# Substitutions in a minibinder against a Bacteroides acyltransferase

The target is an acyltransferase from Bacteroides, possibly a single domain of it. The site lies mainly along a helical stretch near its N-terminus, where leucines and aromatic side chains sit among basic residues. The binder has 94 residues.

Target sequence: MEKRTLRQHLSRLVRCFYTYFYLKSLKGMDIGKNCSVAKSATMERAYPKSIHIGDNSRISIEAMVLGHDFFRGKEQSDTFIGHNTVIGGRSIVLPGLKIGNHVFVGAGAVVTKDIPDHCLVAGNPAKIVRVGIELNDHYQIINHGTRPEKNN

Starting binder: SFHQFFDPNDPDVDARIDERADELAKGIAGMDSSGLQIRLFRIAAREVVKFPPELARALMDALIDDDAEAYERLRNTYPQVKALLDRLQGVVNQ

Predicted starting complex, target first:
């Protein structure tokens, strides 16, 4: 059983309020249930409807999630993040990518390609480090999977 | 900011807070089934709406940023913050 201080309870509450009412209701982002988005995260500002986040997912402190490609003109590049997925602190998700379900993007990673379900990725550019991972509804890895086999 | 959502001069502000609490409860139903988060929200929002805007913003920022030092500084500096936090601690302890 996890013990939390009052400050920790209130911090979680304020972040939930920010995610649900500010990003979802006011900015119109497509954010699922039980998501946590750090205020310090940079979420796409010009095209907020281009960002899609599934249920039970977290966007951590100072992460960047982009939804359009400045260098290709006005083209909207929708970015999809699946359910039970964590975008780690100070990581970057380039526009137009599809991040699967049960994915953990390691802190500081730069995601340049789509990520399949159940993968842990890290580095710049991000590489798959583990496969078969699972996350619970509280943004924690509960099955750490294995190292990927040689590509088949 | 907090006061973008709740106007202290609105005579129906308590009803607005309760509407948002109900929406939040439906939106996070799978996250915390005990109802503690919603109960804390109802109590805290009713008091924070009465704070000066600068104080409400400072408290929200400290909580969003998980800044323990700022949180304790506000608690030790402003009696209305301390009173609120003591009341909320009582709710958590029940």
């Amino acid at each position: 059983m996890e013990k939390r201080t009052l400050r920790q309870h209130l911090s979680r509450l304020v972040r939930c309020f920010y995610t649900y009412f500010y990003l979802k209701s006011l900015k119109g982002m497509d954010i699922g249930k039980n998501c946590s988005v750090a205020k310090s995260a940079t979420m796409e500002r010009a095209y907020p409807k281009s960002i899609h986040i599934g249920d039970n997912s977290r966007i951590s402190i100072e992460a960047m999630v982009l939804g359009h490609d400045f260098f290709r003109g006005k083209e909207q590049s929708d970015t999809f993040i699946g359910h039970n997925t964590v975008i780690g602190g100070r990581s970057i998700v380039l526009p137009g990518l599809k991040i699967g379900n049960h994915v953990f993007v390691g802190a500081g990673a730069v995601v340049t390609k789509d990520i399949p379900d159940h993968c842990l990725v890290a580095g710049n550019p991000a590489k798959i480090v583990r496969v078969g991972i699972e996350l619970n509804d509280h943004y924690q890895i509960i099955n750490h999977g294995t190292r990927p086999e040689k590509n088949n | 900011s907090f006061h973008q959502f709740f106007d202290p001069n609105d005579p129906d502000v308590d009803a607005r807070i309760d509407e948002r609490a109900d929406e939040l409860a439906k939106g996070i139903a799978g996250m915390d089934s005990s109802g503690l988060q919603i109960r804390l929200f109802r109590i805290a929002a009713r008091e924070v709406v009465k704070f000066p805007p600068e104080l409400a913003r400072a408290l929200m920022d400290a909580l969003i940023d998980d800044d323990a030092e700022a949180y304790e500084r506000l608690r030790n500096t402003y009696p209305q913050v301390k009173a609120l936090l003591d009341r909320l601690q009582g709710v958590v302890n029940q």

All structures and binding effects here are computed, not measured, and may be mistaken. Each candidate is made from the parent, the best design so far, and compared with it.

## 1. Q4M

With Q4M in place, predicted binding stays about level. This loop glutamine has no steady target contact, while methionine reaches target L26. Binder V92 meanwhile loses target H9. The starting design remains the parent.

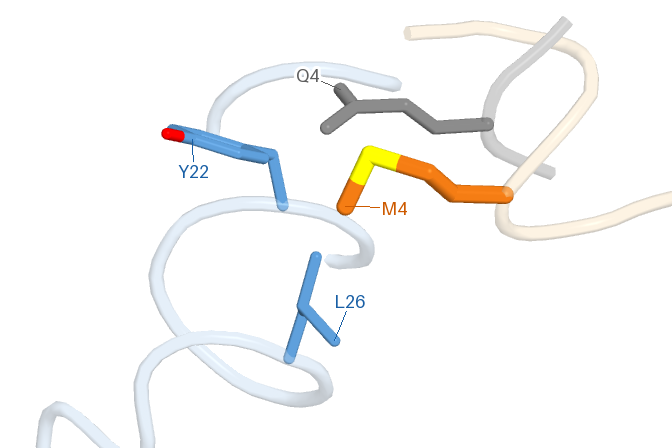
Q4M near target Y22 and L26, with the old side chain gray, the new one orange and target residues blue. Throughout, dashed lines are the polar contacts of just the one model drawn; the discussion ignores those that don't recur across predictions.

## 2. L36M and M60L

The likely effect of L36M and M60L is that binding gets neither stronger nor weaker. In helix 2, methionine rests against target H9, which leucine only grazed. In helix 3, leucine takes over methionine's contact with target V14, a similar hydrophobic pairing. Binder I64 loses its backbone hydrogen bond to target R15. Neither substitution is kept.

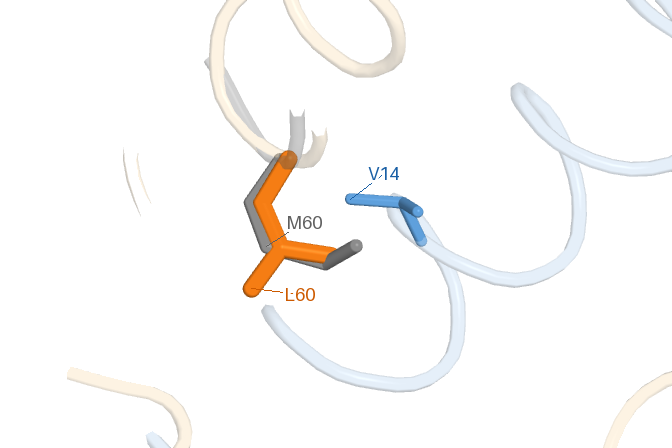
M60L beside target V14.

## 3. I64Q

As a result of I64Q, predicted affinity increases. This helix 3 position still packs against target V14 and K39, though its backbone hydrogen bond to target R15 goes. Elsewhere, binder F2 meets target F17, binder R20 hydrogen-bonds to target S25, and the backbones of binder G27 and target N34 pair up. A flexible, polar side chain may suit the neighboring lysine and let the binder settle differently. This candidate becomes the parent.

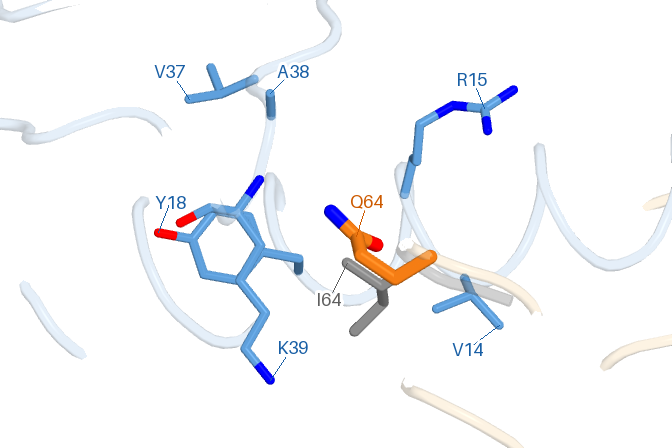
I64Q among target V14, R15, Y18 and K39.

## 4. F2W and D32E

With F2W and D32E in place, modelled binding falls. Both lie in loops. Tryptophan keeps the contact with target F17, and glutamate adds a salt bridge to target R4 while retaining the backbone hydrogen bond to target R12. However, binder E23 loses target F21 and binder M60 loses target F17, which may outweigh the new bridge. The parent stands.

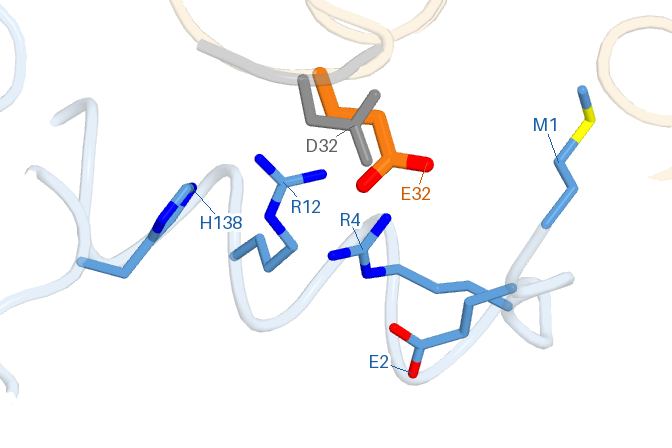
D32E near target R4, R12 and H138.

## 5. A29Y and Q89N

The likely effect of A29Y and Q89N is that binding gets weaker. The loop alanine only brushed target N34; tyrosine forms a backbone hydrogen bond with it and lies against target Y20, F21 and K24. Position 89, in helix 5, keeps target L6. Binder E23, L24 and G27 lose contacts, so the ring may be displacing helix 1. Both substitutions are dropped.

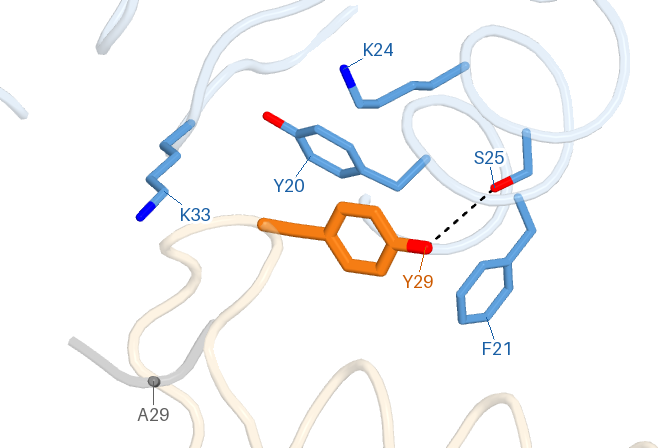
A29Y near target Y20, F21 and K24, with the old binder laid onto the new pose.

## 6. S33D and M60F

As a result of S33D and M60F, computed affinity increases. Where the loop serine hardly reached the target, aspartate forms a salt bridge with target R4 and touches target H9. Binder D32 also gains a bridge to target R12. Phenylalanine covers target V14 and F17, as methionine did. Charge pairing and a fuller hydrophobic fit are both plausible causes, and this candidate cannot separate them. It becomes the parent.

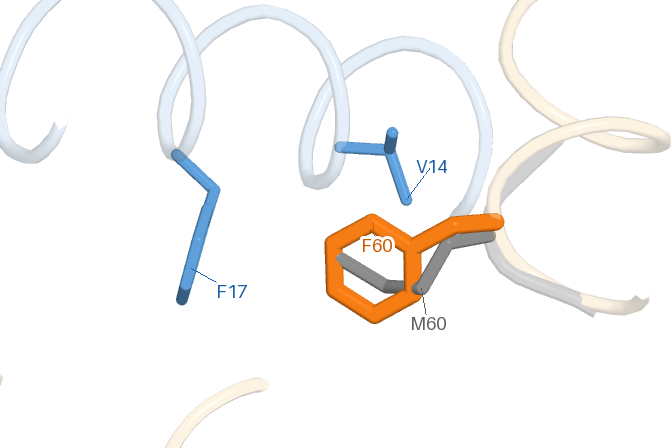
M60F beside target V14 and F17.

## 7. G27Y and Q37L

With G27Y and Q37L in place, predicted binding falls sharply. In helix 1, tyrosine meets target Y20 and K33 and hydrogen-bonds to the backbone of target G32, but glycine's backbone bond to target N34 disappears. In helix 2, leucine packs against target H9 and L13 but cannot replace glutamine's hydrogen bonds to their backbones. Binder L24 and I28 also lose target Y20. Either substitution could be responsible, and neither is kept.

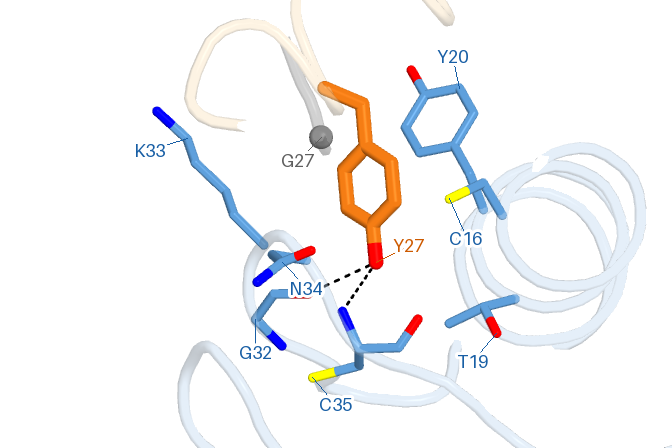
G27Y among target Y20, G32, K33 and N34.

## 8. D33H and F60Y

The likely effect of D33H and F60Y is that binding gets much weaker. Histidine gives up the salt bridge to target R4 and the packing against target H9. Tyrosine keeps target V14 and F17 but brings a hydroxyl to a hydrophobic patch. The lost charge, the cost of burying that hydroxyl, or both may explain the drop. The parent is unchanged.

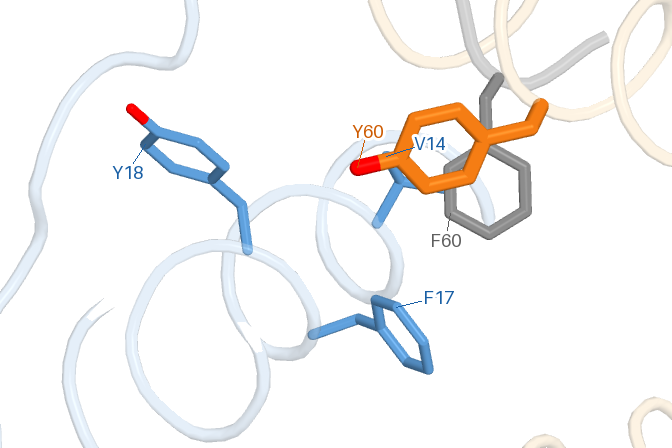
F60Y beside target V14, F17 and Y18.

## 9. F41Y and D67E

After F41Y and D67E, predicted affinity holds. The helix 2 ring keeps target L13 and F21 but leaves target F17. Loop position 67 has no steady contact with either acid in place. Binder D33 gains a salt bridge to target R12, perhaps offsetting contacts lost by binder L24, G30 and M31. The pair is not carried forward.

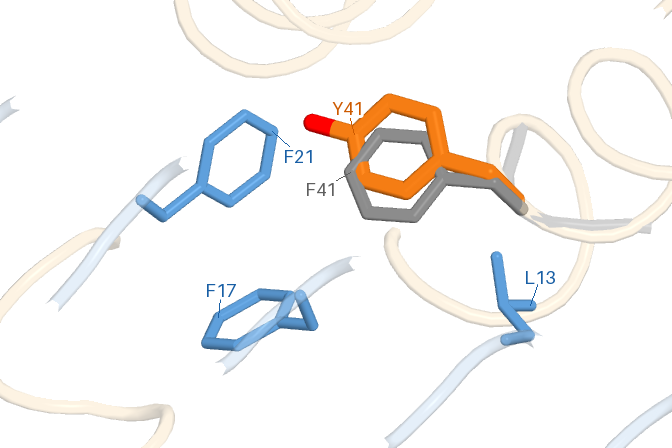
F41Y beside target L13, F17 and F21.

## 10. L24M and A29H

With L24M and A29H in place, modelled binding falls steeply. Leucine in helix 1 sat against target C16, Y20 and F21; methionine keeps the cysteine but trades both rings for target F17. Histidine finds no steady partner where alanine grazed target N34, and neighboring binder G30 loses its backbone hydrogen bond to that asparagine. A poorer helix fit or a disturbed loop could be the cause. The parent stays.

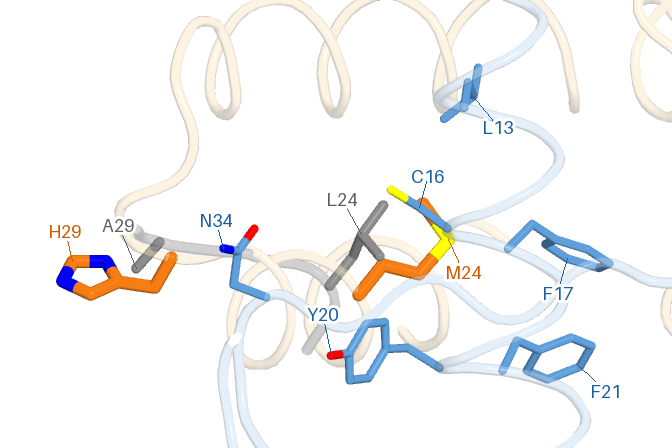
L24M and A29H with target C16, F17, Y20, F21 and N34.

## 11. G27Q and L36Q

The likely effect of G27Q and L36Q is that binding gets stronger. Binder Q27 preserves the backbone bond to target N34, lies along target Y20 and K24, and hydrogen-bonds to that lysine. Binder Q36 replaces packing against target H9 with a hydrogen bond. Both amides appear to find polar partners without costing contacts elsewhere, though their separate contributions are unknown. This candidate becomes the parent.

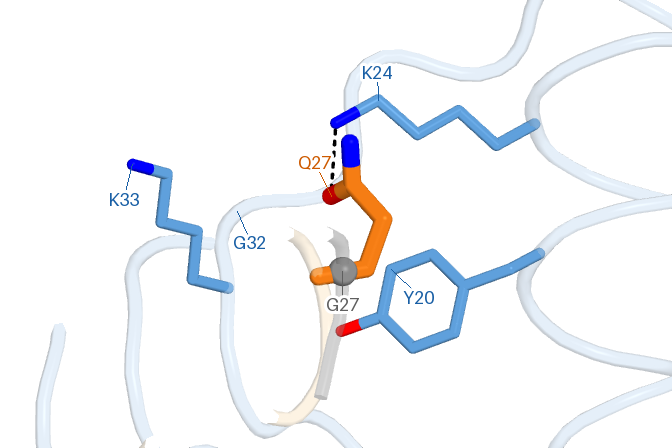
G27Q near target Y20, K24, G32 and K33.

## 12. Q27F and Q64F

As a result of Q27F and Q64F, computed affinity decreases greatly. Binder F27 retains the packing and backbone bond but cannot hydrogen-bond to target K24. Binder F64 adds target R15 and Y18 to its contacts, while binder D32 loses its salt bridges to target R4 and R12. The added hydrophobic contact seems a poor exchange for these polar interactions. Both glutamines stay.

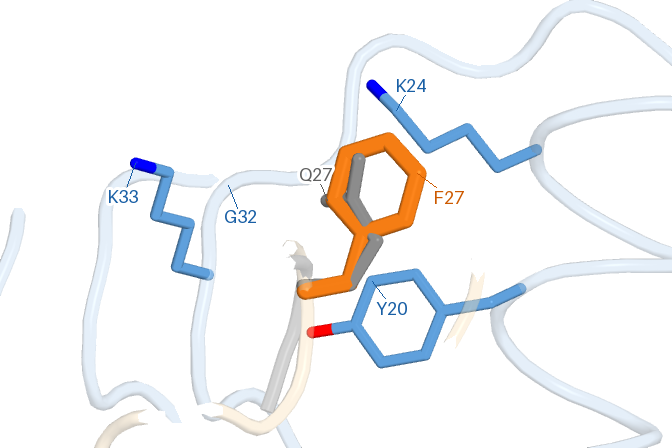
Q27F near target Y20 and K24.

## 13. A15E and D32E

With A15E and D32E in place, predicted binding stays about level. Position 15, in helix 1, has no steady target contact before or after. Binder E32 keeps the salt bridge to target R4, but a backbone hydrogen bond replaces the bridge to target R12. The longer acid seems tolerable here, hinting that F2W mattered in candidate 4, although that parent differed. Neither substitution is kept.

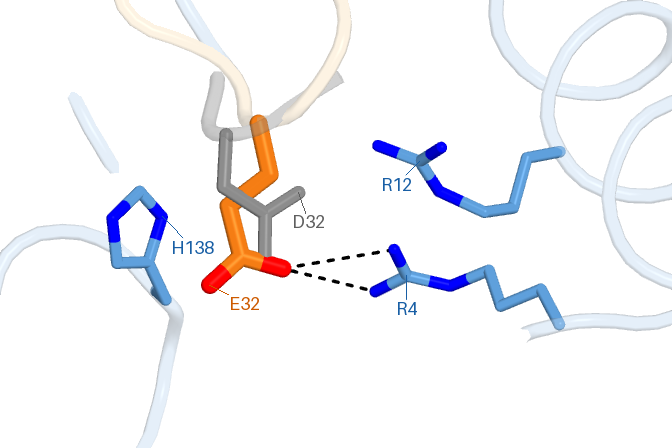
D32E with target R4, R12 and H138.

## 14. Q27R and A29L

The likely effect of Q27R and A29L is that binding gets weaker. Arginine preserves the packing and backbone bond, but puts a positive charge beside target K24, where glutamine made a hydrogen bond. Leucine, like alanine, only skims target N34. Repulsion is a reasonable explanation, though a cost from leucine cannot be excluded. The parent stands.

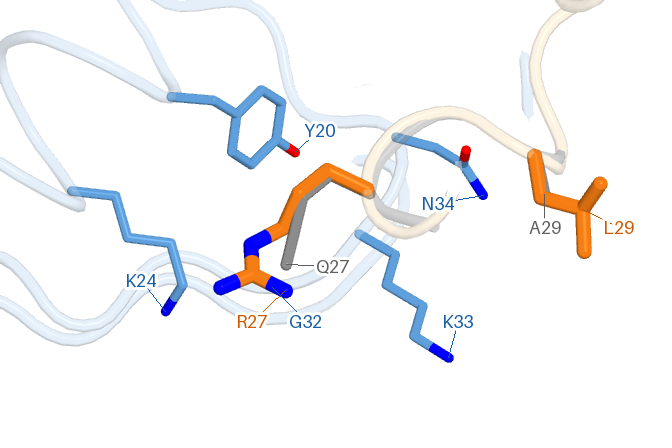
Q27R and A29L near target Y20, K24 and N34.

## 15. K26G

After K26G, expected affinity holds. Lysine and glycine alike make only glancing contact with target K33, so this helix 1 side chain probably adds little to the interface. The parent keeps its lysine.

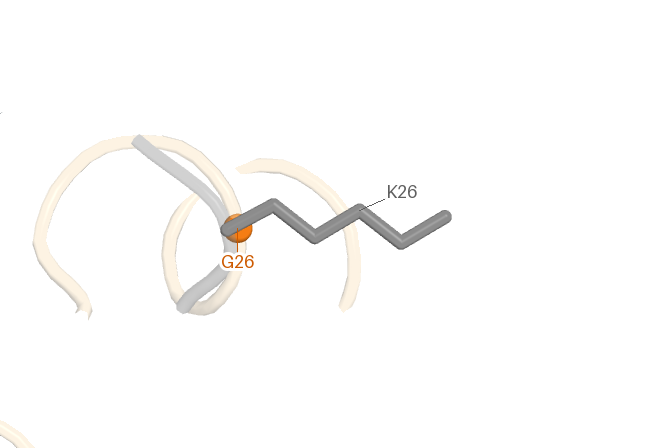
K26G, with no target residue close enough to be drawn.

## 16. I28D and L85W

With I28D and L85W in place, predicted binding falls a long way. In helix 1, aspartate exchanges isoleucine's packing against target C16 and Y20 for a salt bridge to target R12. In helix 5, tryptophan keeps target L6 and adds target R7. Binder R20 and G30 lose hydrogen bonds. Removing a hydrophobic anchor may cost more than the bridge returns, and tryptophan's bulk may also contribute. Both are dropped.

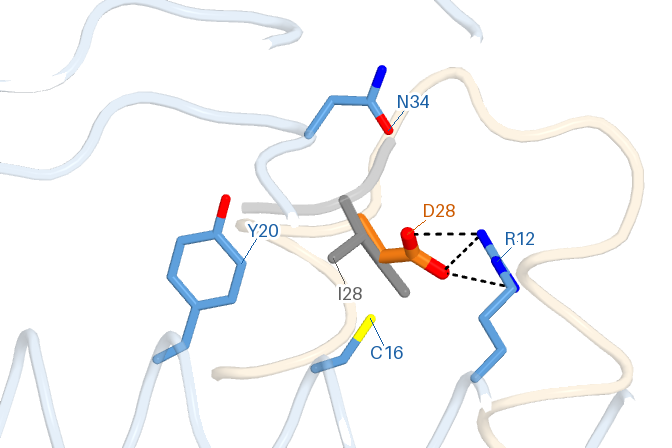
I28D among target R12, C16, Y20 and N34.

## The final design

Candidate 11 is the best overall. It carries G27Q, S33D, L36Q, M60F and I64Q, and is predicted to bind far better than the start, with a confidently modelled interface.

Final binder: SFHQFFDPNDPDVDARIDERADELAKQIAGMDDSGQQIRLFRIAAREVVKFPPELARALFDALQDDDAEAYERLRNTYPQVKALLDRLQGVVNQ

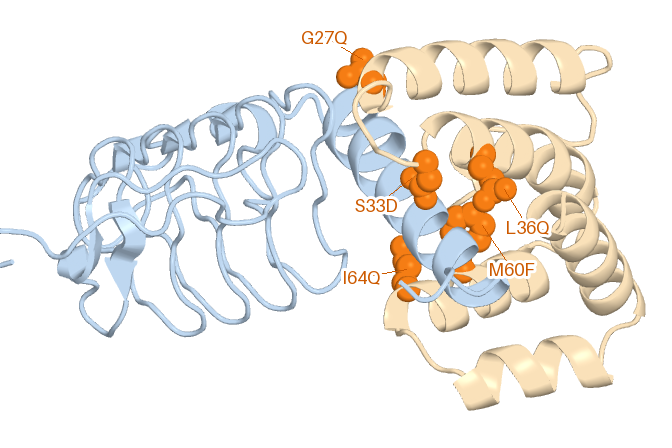
The final complex, with the target pale blue, the binder pale orange and side chains that differ from the start as orange spheres.

## What this target wants

The predictions favor hydrophobic cover along the target's helical stretch. Binder F2, F5, F41 and F60 surround target F17, binder L24 and I28 cover target C16 and Y20, and binder L63, L85 and L88 meet the patch at target L6 and L10.

Around that core, they favor matched polar groups: acids at binder 32 and 33 facing target R4 and R12, binder D66 facing target R7, and glutamines at binder 27, 36, 37 and 64. Of the retained substitutions, only I64Q is tested alone. Binder positions 4, 15, 26 and 67 appear tolerant of the changes tried.

The predictions disfavor aromatic or positive side chains at binder 27, larger residues at 29, and loss of the acid at 33. They also disfavor methionine at 24, aspartate at 28, leucine at 37, tyrosine at 60, phenylalanine at 64 and tryptophan at 2 or 85. All these cautions come from paired substitutions, so each is provisional. Overall, the predictions favor adding polar partners at the rim while preserving the hydrophobic core and the backbone hydrogen bonds to target N34.